Tuning a minibinder against a zinc metalloprotease

The starting design is an 80-residue helical minibinder that lies across a strand and a neighbouring helix of its target, a zinc metalloprotease from Enterobacteriaceae. All structures and binding effects here are inferred by computation, not measured.

The target sequence, possibly one domain of the protein: MRDIVDPVFSIGISSLWDELRHMPAGGVWWFNVDRHEDAISLANQTIASQAETAHVAVISMDSDPAKIFQLDDSQGPEKMKLFSMLNHEKGLYYLARDLQCSIDPHNYLFILVCANNAWQNIPAERLRSWLDKMNKWSRLNHCSLLVIR

The starting binder: MKVFYMDELIEVRENIFEKAKNSFKARGDDEKVKELDELSDLIFKYRKEDAIEKLREFFLEVASEEDTDEFIKLLEKFLQ

Backbone model:
Amino acid sequence: MRDIVDPVFSIGISSLWDELRHMPAGGVWWFNVDRHEDAISLANQTIASQAETAHVAVISMDSDPAKIFQLDDSQGPEKMKLFSMLNHEKGLYYLARDLQCSIDPHNYLFILVCANNAWQNIPAERLRSWLDKMNKWSRLNHCSLLVIR
Amino acid sequence: MKVFYMDELIEVRENIFEKAKNSFKARGDDEKVKELDELSDLIFKYRKEDAIEKLREFFLEVASEEDTDEFIKLLEKFLQ
């Protein structure tokens, strides 16, 4: 699947957080989950497991991400940025440029939480090309992209 | 928590940058097409806020001042 790290099949949220806490800078990590609620749960647990000083950004393909992704008061809003991306195909096309426009990506963990149908009609060749581009972008900018589908 | 709606930035690209570039192409003004591409790279790739003032000048050639100001405000929102 990827040049850096193979996708990790996870059973139970606690087994993933140690691995994600020490995730190397650069590269794209891809996790497939069975249900969208599991993707949301994994994203929220990943956010909660980060250090208080960590730079985290969530890109949500859902229409009301503020209700889905919440931080408790101890972590604060400035430690997480929240993006909504409803135009999935064009959004994915511009993703790196739009993120870089909004924030300095260095040392960020970007968590892309996919909608149920976000990838259903994207040809495999286009997905591979996208992954190659995102992998290069993340390594160039010393950031990580976690895709939860 | 503040939500950044990326679809708005997509609209800026699709409705201003690409349409402006196409307008200059239709006039045969290849120099301005090249300059617009360079400005796009400065803003979106390198976060050069000084390029926004130059970009405003380019948009005023192809759009009203009101439309241009609204698009520049939207772009600046994402650079904050």
């Amino acid at each position: 699947m990827r040049d850096i790290v193979d996708p990790v099949f996870s059973i139970g949220i606690s087994s993933l957080w140690d691995e994600l806490r020490h995730m190397p800078a650069g590269g794209v990590w891809w996790f497939n989950v069975d249900r969208h609620e599991d993707a949301i749960s994994l994203a929220n647990q990943t956010i909660a497991s980060q250090a208080e000083t960590a730079h985290v950004a969530v890109i949500s393909m859902d229409s009301d991400p503020a209700k889905i992704f919440q931080l408790d008061d101890s972590q604060g809003p400035e430690k997480m940025k929240l993006f909504s991306m409803l135009n999935h195909e064009k959004g994915l096309y511009y993703l790196a440029r739009d993120l870089q426009c909004s924030i300095d990506p260095h040392n960020y963990l970007f968590i892309l939480v996919c909608a149920n149908n976000a990838w259903q009609n994207i040809p495999a060749e286009r997905l591979r090309s996208w992954l190659d581009k995102m992998n290069k972008w993340s390594r160039l900018n010393h950031c990580s992209l976690l895709v939860i589908r | 928590m503040k939500v950044f709606y990326m679809d708005e930035l997509i609209e800026v690209r699709e409705n201003i940058f690409e349409k402006a570039k196409n307008s200059f192409k239709a006039r045969g003004d290849d120099e301005k097409v090249k300059e617009l591409d360079e400005l796009s790279d400065l803003i979106f790739k390198y976060r050069k806020e000084d390029a926004i003032e130059k970009l405003r000048e380019f948009f005023l050639e192809v759009a009203s001042e009101e439309d241009t100001d609204e698009f520049i405000k939207l772009l600046e929102k994402f650079l904050q």

The binder's opening segment follows the target strand, with F4 and M6 making backbone hydrogen bonds to it. The binder's first helix meets target K90, Y94 and D98, while binder F44 and R47 reach target C101. Each round alters the working design, the best so far, and is compared with it.

Round 1. Binder L79, in the fourth helix, has no steady contact with the target. Judge the L79M variant: does predicted binding drop? Prediction: No, it climbs. M79 rests against target C101, probably because the longer, more flexible methionine reaches a surface that leucine misses. L79M joins the working design.

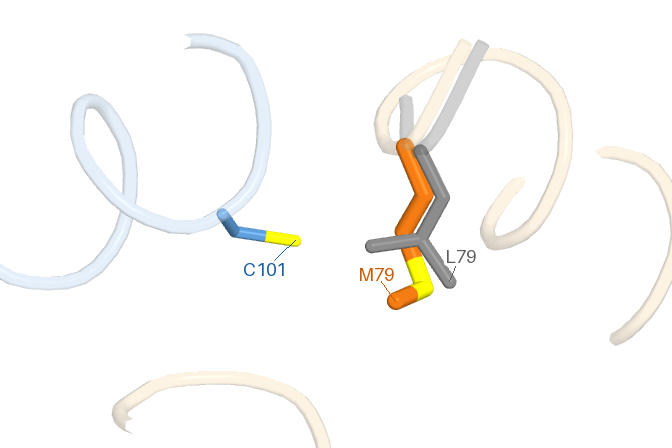
L79M beside target C101, with the old side chain in gray, the new one in orange and the target in blue. Each close-up shows one of several predicted models, with close polar atoms joined by dashes; the description keeps to bonds found in a majority of the models.

Round 2. Binder R13, in the first helix, lies against target Y94 and forms a salt bridge with D98, close to the like-charged R97. Binder M79 touches target C101. Should I expect R13N with M79N to leave binding intact, or change it? Prediction: Change it, much for the worse. The variant cannot be placed on the target with confidence. Asparagine is short and neutral, so it plausibly gives up both the salt bridge and the nonpolar contact. The pair is discarded.

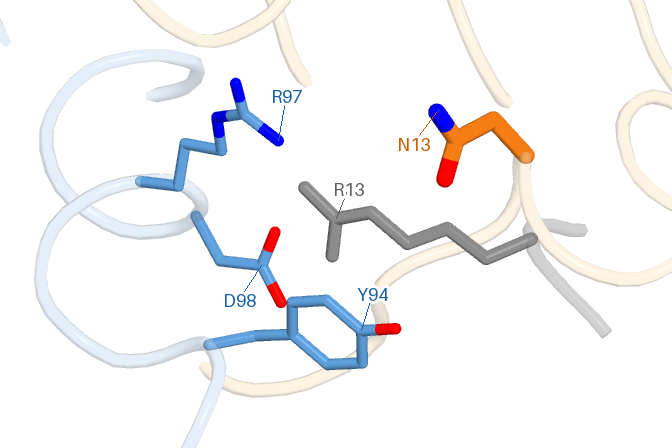
R13N laid onto the earlier design's pose, near target Y94, R97 and D98.

Round 3. Binder F59, in the third helix, and A63, in the following loop, make no lasting target contact. Does the variant with F59L and A63I enhance modelled binding? Prediction: Yes, it does. Neither new residue engages the target, though binder I10 picks up contact with target Y94. An adjustment within the binder's fold may be responsible, but the contacts do not settle it. Both substitutions are carried forward.

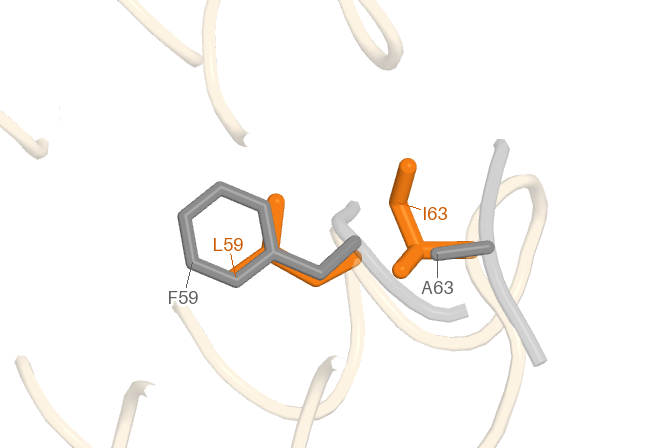
F59L and A63I, with no target residue close enough to draw.

Round 4. Binder D7, in the first helix, touches target M85 and L86 and hydrogen-bonds to the backbone of L86 and N87. Binder R47, in a loop, touches target C101 and bonds to the backbone from Q100 to S102. Any binding benefit from D7N with R47F? Prediction: None. The pair is a severe liability in the model, and no reliable bound arrangement emerges. Phenylalanine's side chain cannot replace arginine's hydrogen bonds, which may explain part of the loss. Neither substitution is kept.

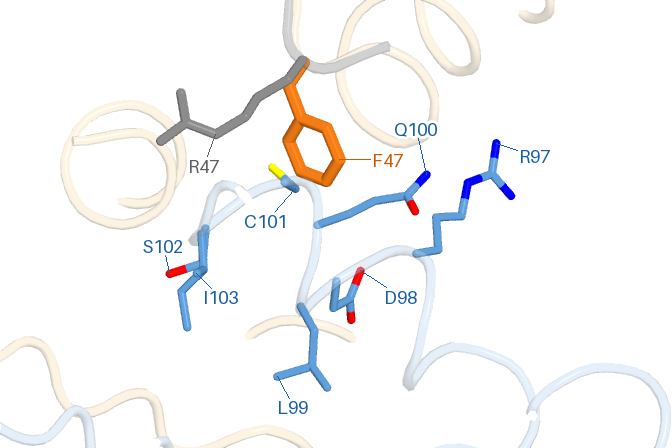
R47F laid onto the earlier design's pose, beside target R97 through I103.

Round 5. Binder E14, in the first helix, lies against target K90 and Y94, forming a salt bridge with the lysine and a hydrogen bond with the tyrosine. Judge the E14D variant: does computed binding drop? Prediction: Yes, sharply. D14 keeps the salt bridge but loses the packing and the hydrogen bond, and binder F78 leaves target F83. Aspartate has the same charge and one carbon fewer, so reach appears to matter here. E14 stays.

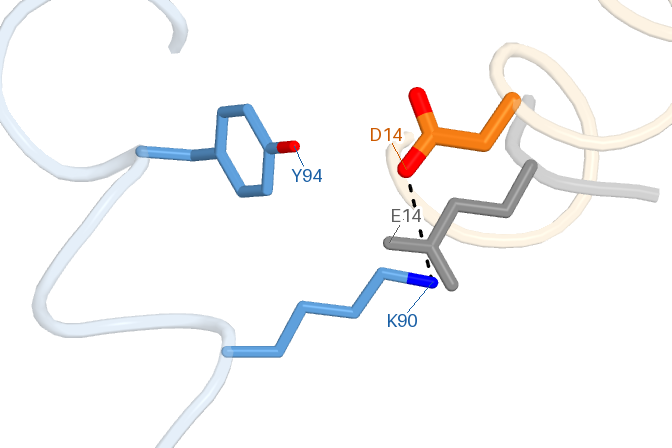
E14D with target K90 and Y94.

Round 6. Binder V3, in the opening segment, touches target P65 and L82. Binder F78, in the fourth helix, rests on target F83 and makes a backbone hydrogen bond to S102. Should I expect V3L with F78H to leave binding intact, or change it? Prediction: Change it, with a large expected loss. L3 trades target P65 for F83, and H78 only grazes C101 and S102. Binder K2 and F4 gain contacts, but I10 and E14 lose their packing against target Y94. The bulkier leucine or the more polar histidine may shift how the binder sits. Both are set aside.

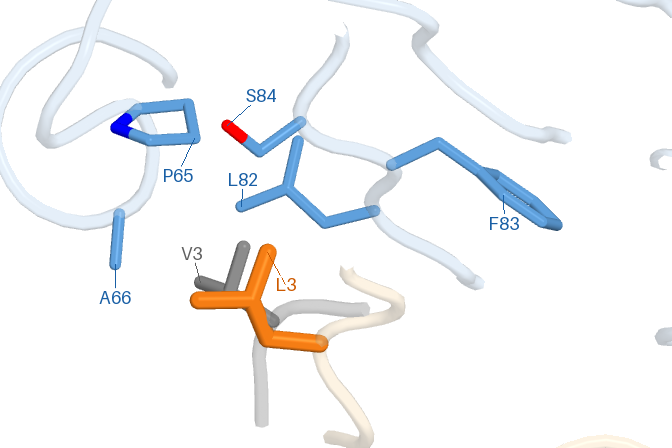
V3L among target P65, A66, L82, F83 and S84.

Round 7. In the fourth helix, binder F78 engages target F83 and S102, and binder M79 meets target C101. Does the variant with F78R and M79K enhance predicted binding? Prediction: No, it greatly reduces it. R78 hydrogen-bonds to the backbone of target C101 but no longer touches F83, and K79 finds no steady partner. Charged groups are costly to take out of water, so they probably suit this patch poorly. The working design is unchanged.

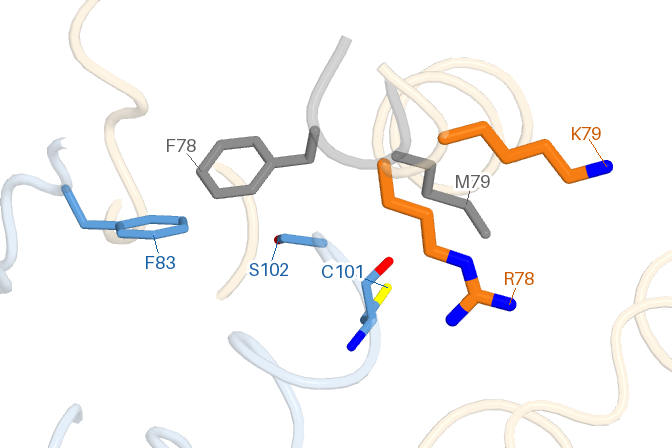
F78R and M79K near target F83, C101 and S102.

Round 8. Binder M6, at the start of the first helix, nestles among target F83, S84, M85, L95, D98 and L99. Binder F44, in the second helix, leans on target R97 and C101. Any binding benefit from M6F with F44D? Prediction: None, and the computed cost is heavy. F6 keeps the backbone bond to target S84 and reaches I59 but loses L95. D44 forms a salt bridge with target R97 but leaves C101, and binder F78 loses its hold on target F83 and S102. A rigid ring may fit the pocket less well than methionine, though either substitution could be responsible. Neither is retained.

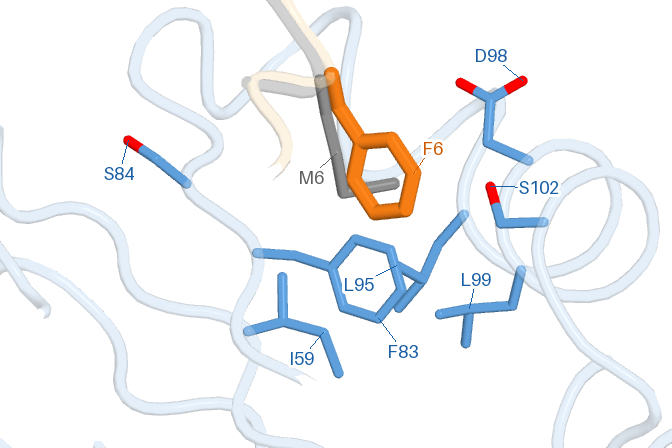
M6F among target I59, F83, L95, D98 and L99.

Round 9. The binder's loop residue R47 touches target C101 and hydrogen-bonds to the backbone of Q100, C101 and S102, where the target helix ends. Judge the R47Q variant: does modelled binding drop? Prediction: Yes, steeply. Q47 touches target Q100 and C101 and bonds to the backbone of Q100 and I103. The end of a helix exposes carbonyl oxygens, which likely favor arginine's positive charge over a neutral amide. R47 stays.

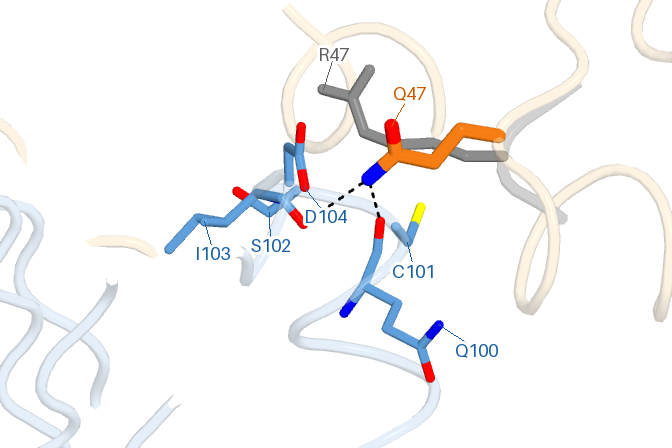
R47Q beside target Q100 through D104.

Round 10. Binder F4, in the opening segment, touches target F83 and pairs its backbone with L82 and S84, while binder R47 caps the target helix. Should I expect F4E with R47E to leave binding intact, or change it? Prediction: Change it, very much for the worse. The model yields no trustworthy complex. Removing an aromatic contact and setting a negative charge near the helix's carbonyls could both contribute. The pair is dropped.

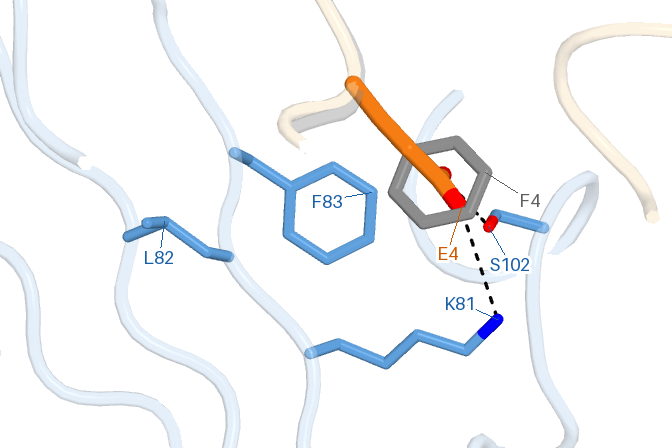
F4E near target K81, L82, F83 and S102.

Round 11. Binder F24, in the first helix, and E76, in the fourth, have no steady partners on the target. Does the variant with F24W and E76K enhance computed binding? Prediction: Yes, it improves it. W24 and K76 also stay off the interface, but binder F78 gains packing against target D98 and S102, and binder Q80 makes a backbone hydrogen bond to target K81. One or both substitutions may help seat the binder's last helix. Both enter the working design.

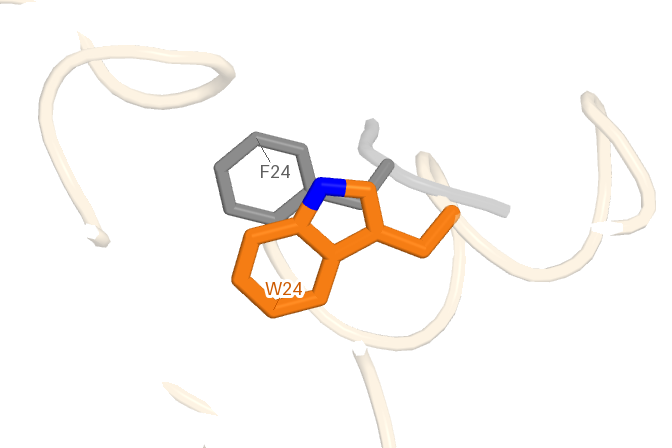
F24W, with no target residue near enough to show.

Round 12. Binder L75, in the fourth helix, only brushes target C101. Any binding benefit from L75W? Prediction: None. It is a major predicted liability. W75 still only skims C101, while binder F78 loses target F83 and D98, and binder R47 loses target I103. The large ring seems to unsettle nearby contacts while adding none of its own. L75 stays.

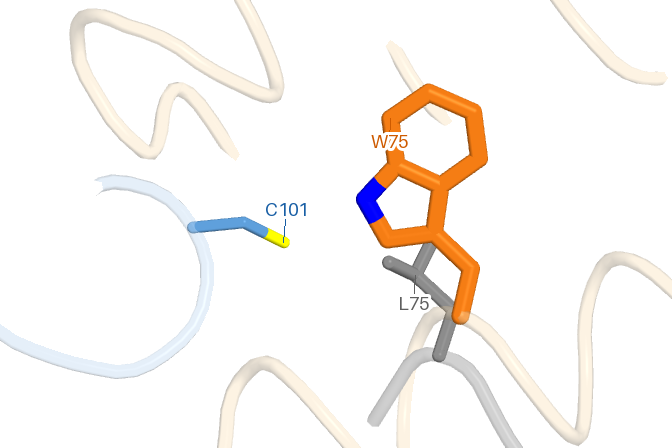
L75W beside target C101.

Round 13. Binder D7 touches target M85 and L86 and bonds to the backbone of L86 and N87. Binder K45, in the second helix, bonds through its own backbone to target Q100. Judge the variant with D7N and K45G: does predicted binding drop? Prediction: Yes, a long way. G45 keeps its bond, but N7 loses its hydrogen bonds and merely grazes target S84 and L86. Binder M6 trades target M85 for D98. Charged aspartate probably accepts backbone hydrogen bonds better than asparagine, although glycine could also loosen the second helix. Neither substitution is adopted.

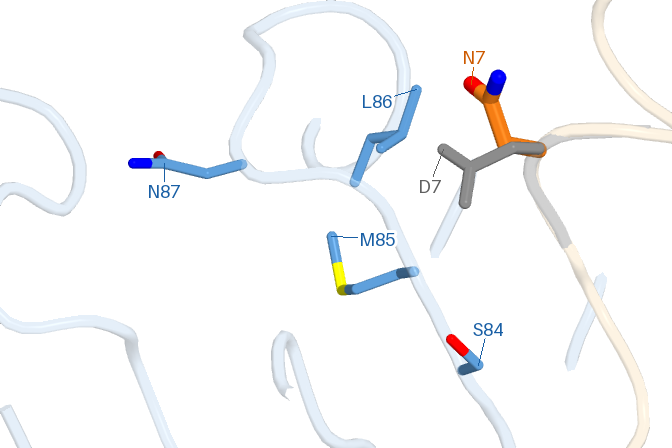
D7N with target S84, M85, L86 and N87.

Round 14. Binder R13 rests on target Y94 and pairs with D98, while binder F44 lies against target R97 and C101. Should I expect R13H with F44Y to leave binding intact, or change it? Prediction: Change it, for the worse. Y44 keeps the phenylalanine's contacts, but H13 makes only glancing contact with target R97, and binder D41 loses its salt bridge to that residue. Losing arginine's reach and charge is a plausible cause, though the tyrosine may share the blame. The working design stands.

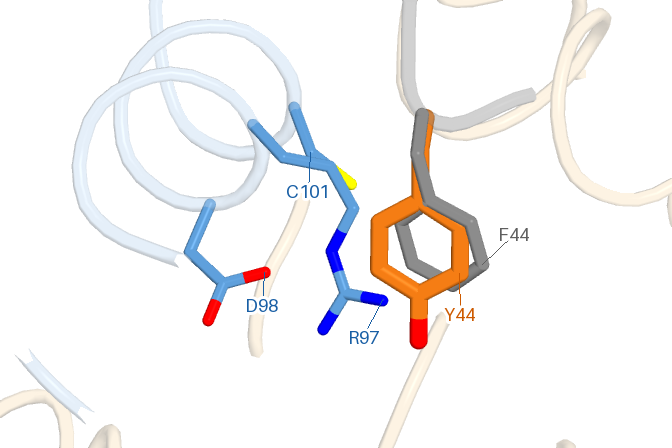
F44Y near target R97, D98 and C101.

Round 15. Binder M1, at the chain's tip, touches target L71, M80 and L82, and binder F78 sits against target F83, D98 and S102. Does the variant with M1V and F78R enhance modelled binding? Prediction: No, it weakens it greatly. V1 touches target L71 and D73, and R78 scarcely reaches C101 and S102. Binder I10 and E14 lose packing against target K90, and binder R47 loses its bond to C101. Reduced nonpolar contact at either end of the binder may account for this. Both substitutions are discarded.

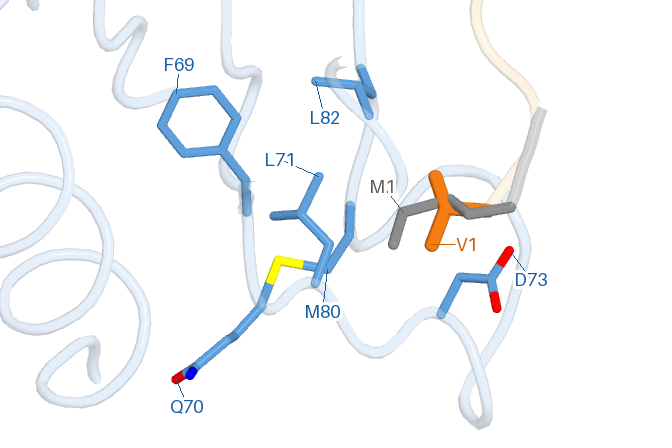
M1V among target L71, D73, M80 and L82.

Round 16. Binder D7 holds the target backbone at L86 and N87, while binder F78 contacts target F83, D98 and S102. Any binding benefit from D7Y with F78D? Prediction: None. The expected loss is large, and the binder's placement becomes uncertain. Tyrosine probably cannot reproduce aspartate's hydrogen bonds, and D78 would bring a negative charge near target D98. Neither is kept.

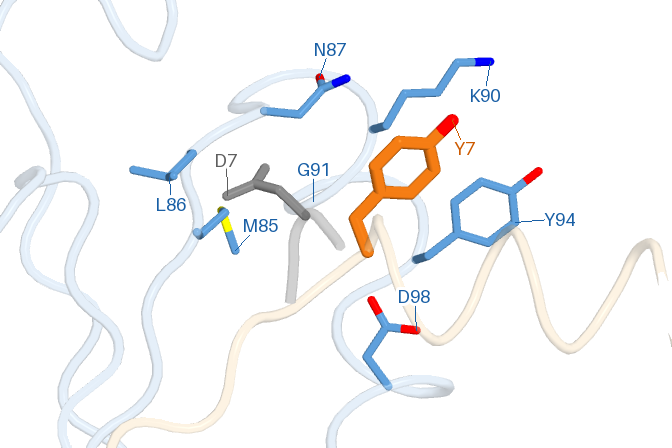
D7Y near target M85, L86, N87, K90 and Y94.

The best design overall comes from round 11. It carries F24W, F59L, A63I, E76K and L79M, and is predicted to bind far better than the start, with a confidently modelled interface.

Its sequence: MKVFYMDELIEVRENIFEKAKNSWKARGDDEKVKELDELSDLIFKYRKEDAIEKLREFLLEVISEEDTDEFIKLLKKFMQ

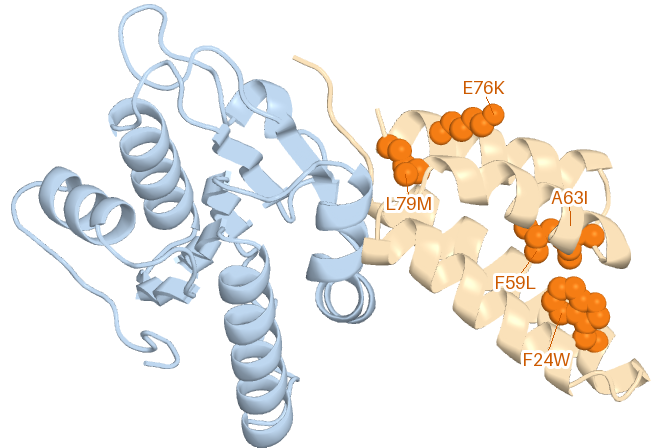
The whole final complex, with the target in pale blue, the binder in pale orange and the side chains that differ from the start as orange spheres.

Along the target strand, the predictions favor backbone pairing through binder F4 and M6, with nonpolar side chains at positions 1, 3, 4 and 6, and aspartate at 7 facing the backbone of target L86 and N87. Along the target helix, they favor binder I10 and R13 against Y94, with the arginine also reaching D98, and an aromatic ring at binder position 44 against target R97 and C101. Binder F78 appears well suited to target F83. These preferences rest on modelled contacts and paired substitutions, so each position's share is uncertain.

Single substitutions give the clearest predicted preferences: glutamate at binder position 14, long enough to engage both target K90 and Y94; arginine at 47 to cap the target helix; and methionine at 79 to reach target C101. The predictions argue against shortening or neutralizing the charged anchors, putting polar or charged residues at binder positions 78 and 79, or crowding position 75 with tryptophan. They favor leaving those contacts in place and seeking further gains at the edge of the interface and elsewhere in the binder's fold.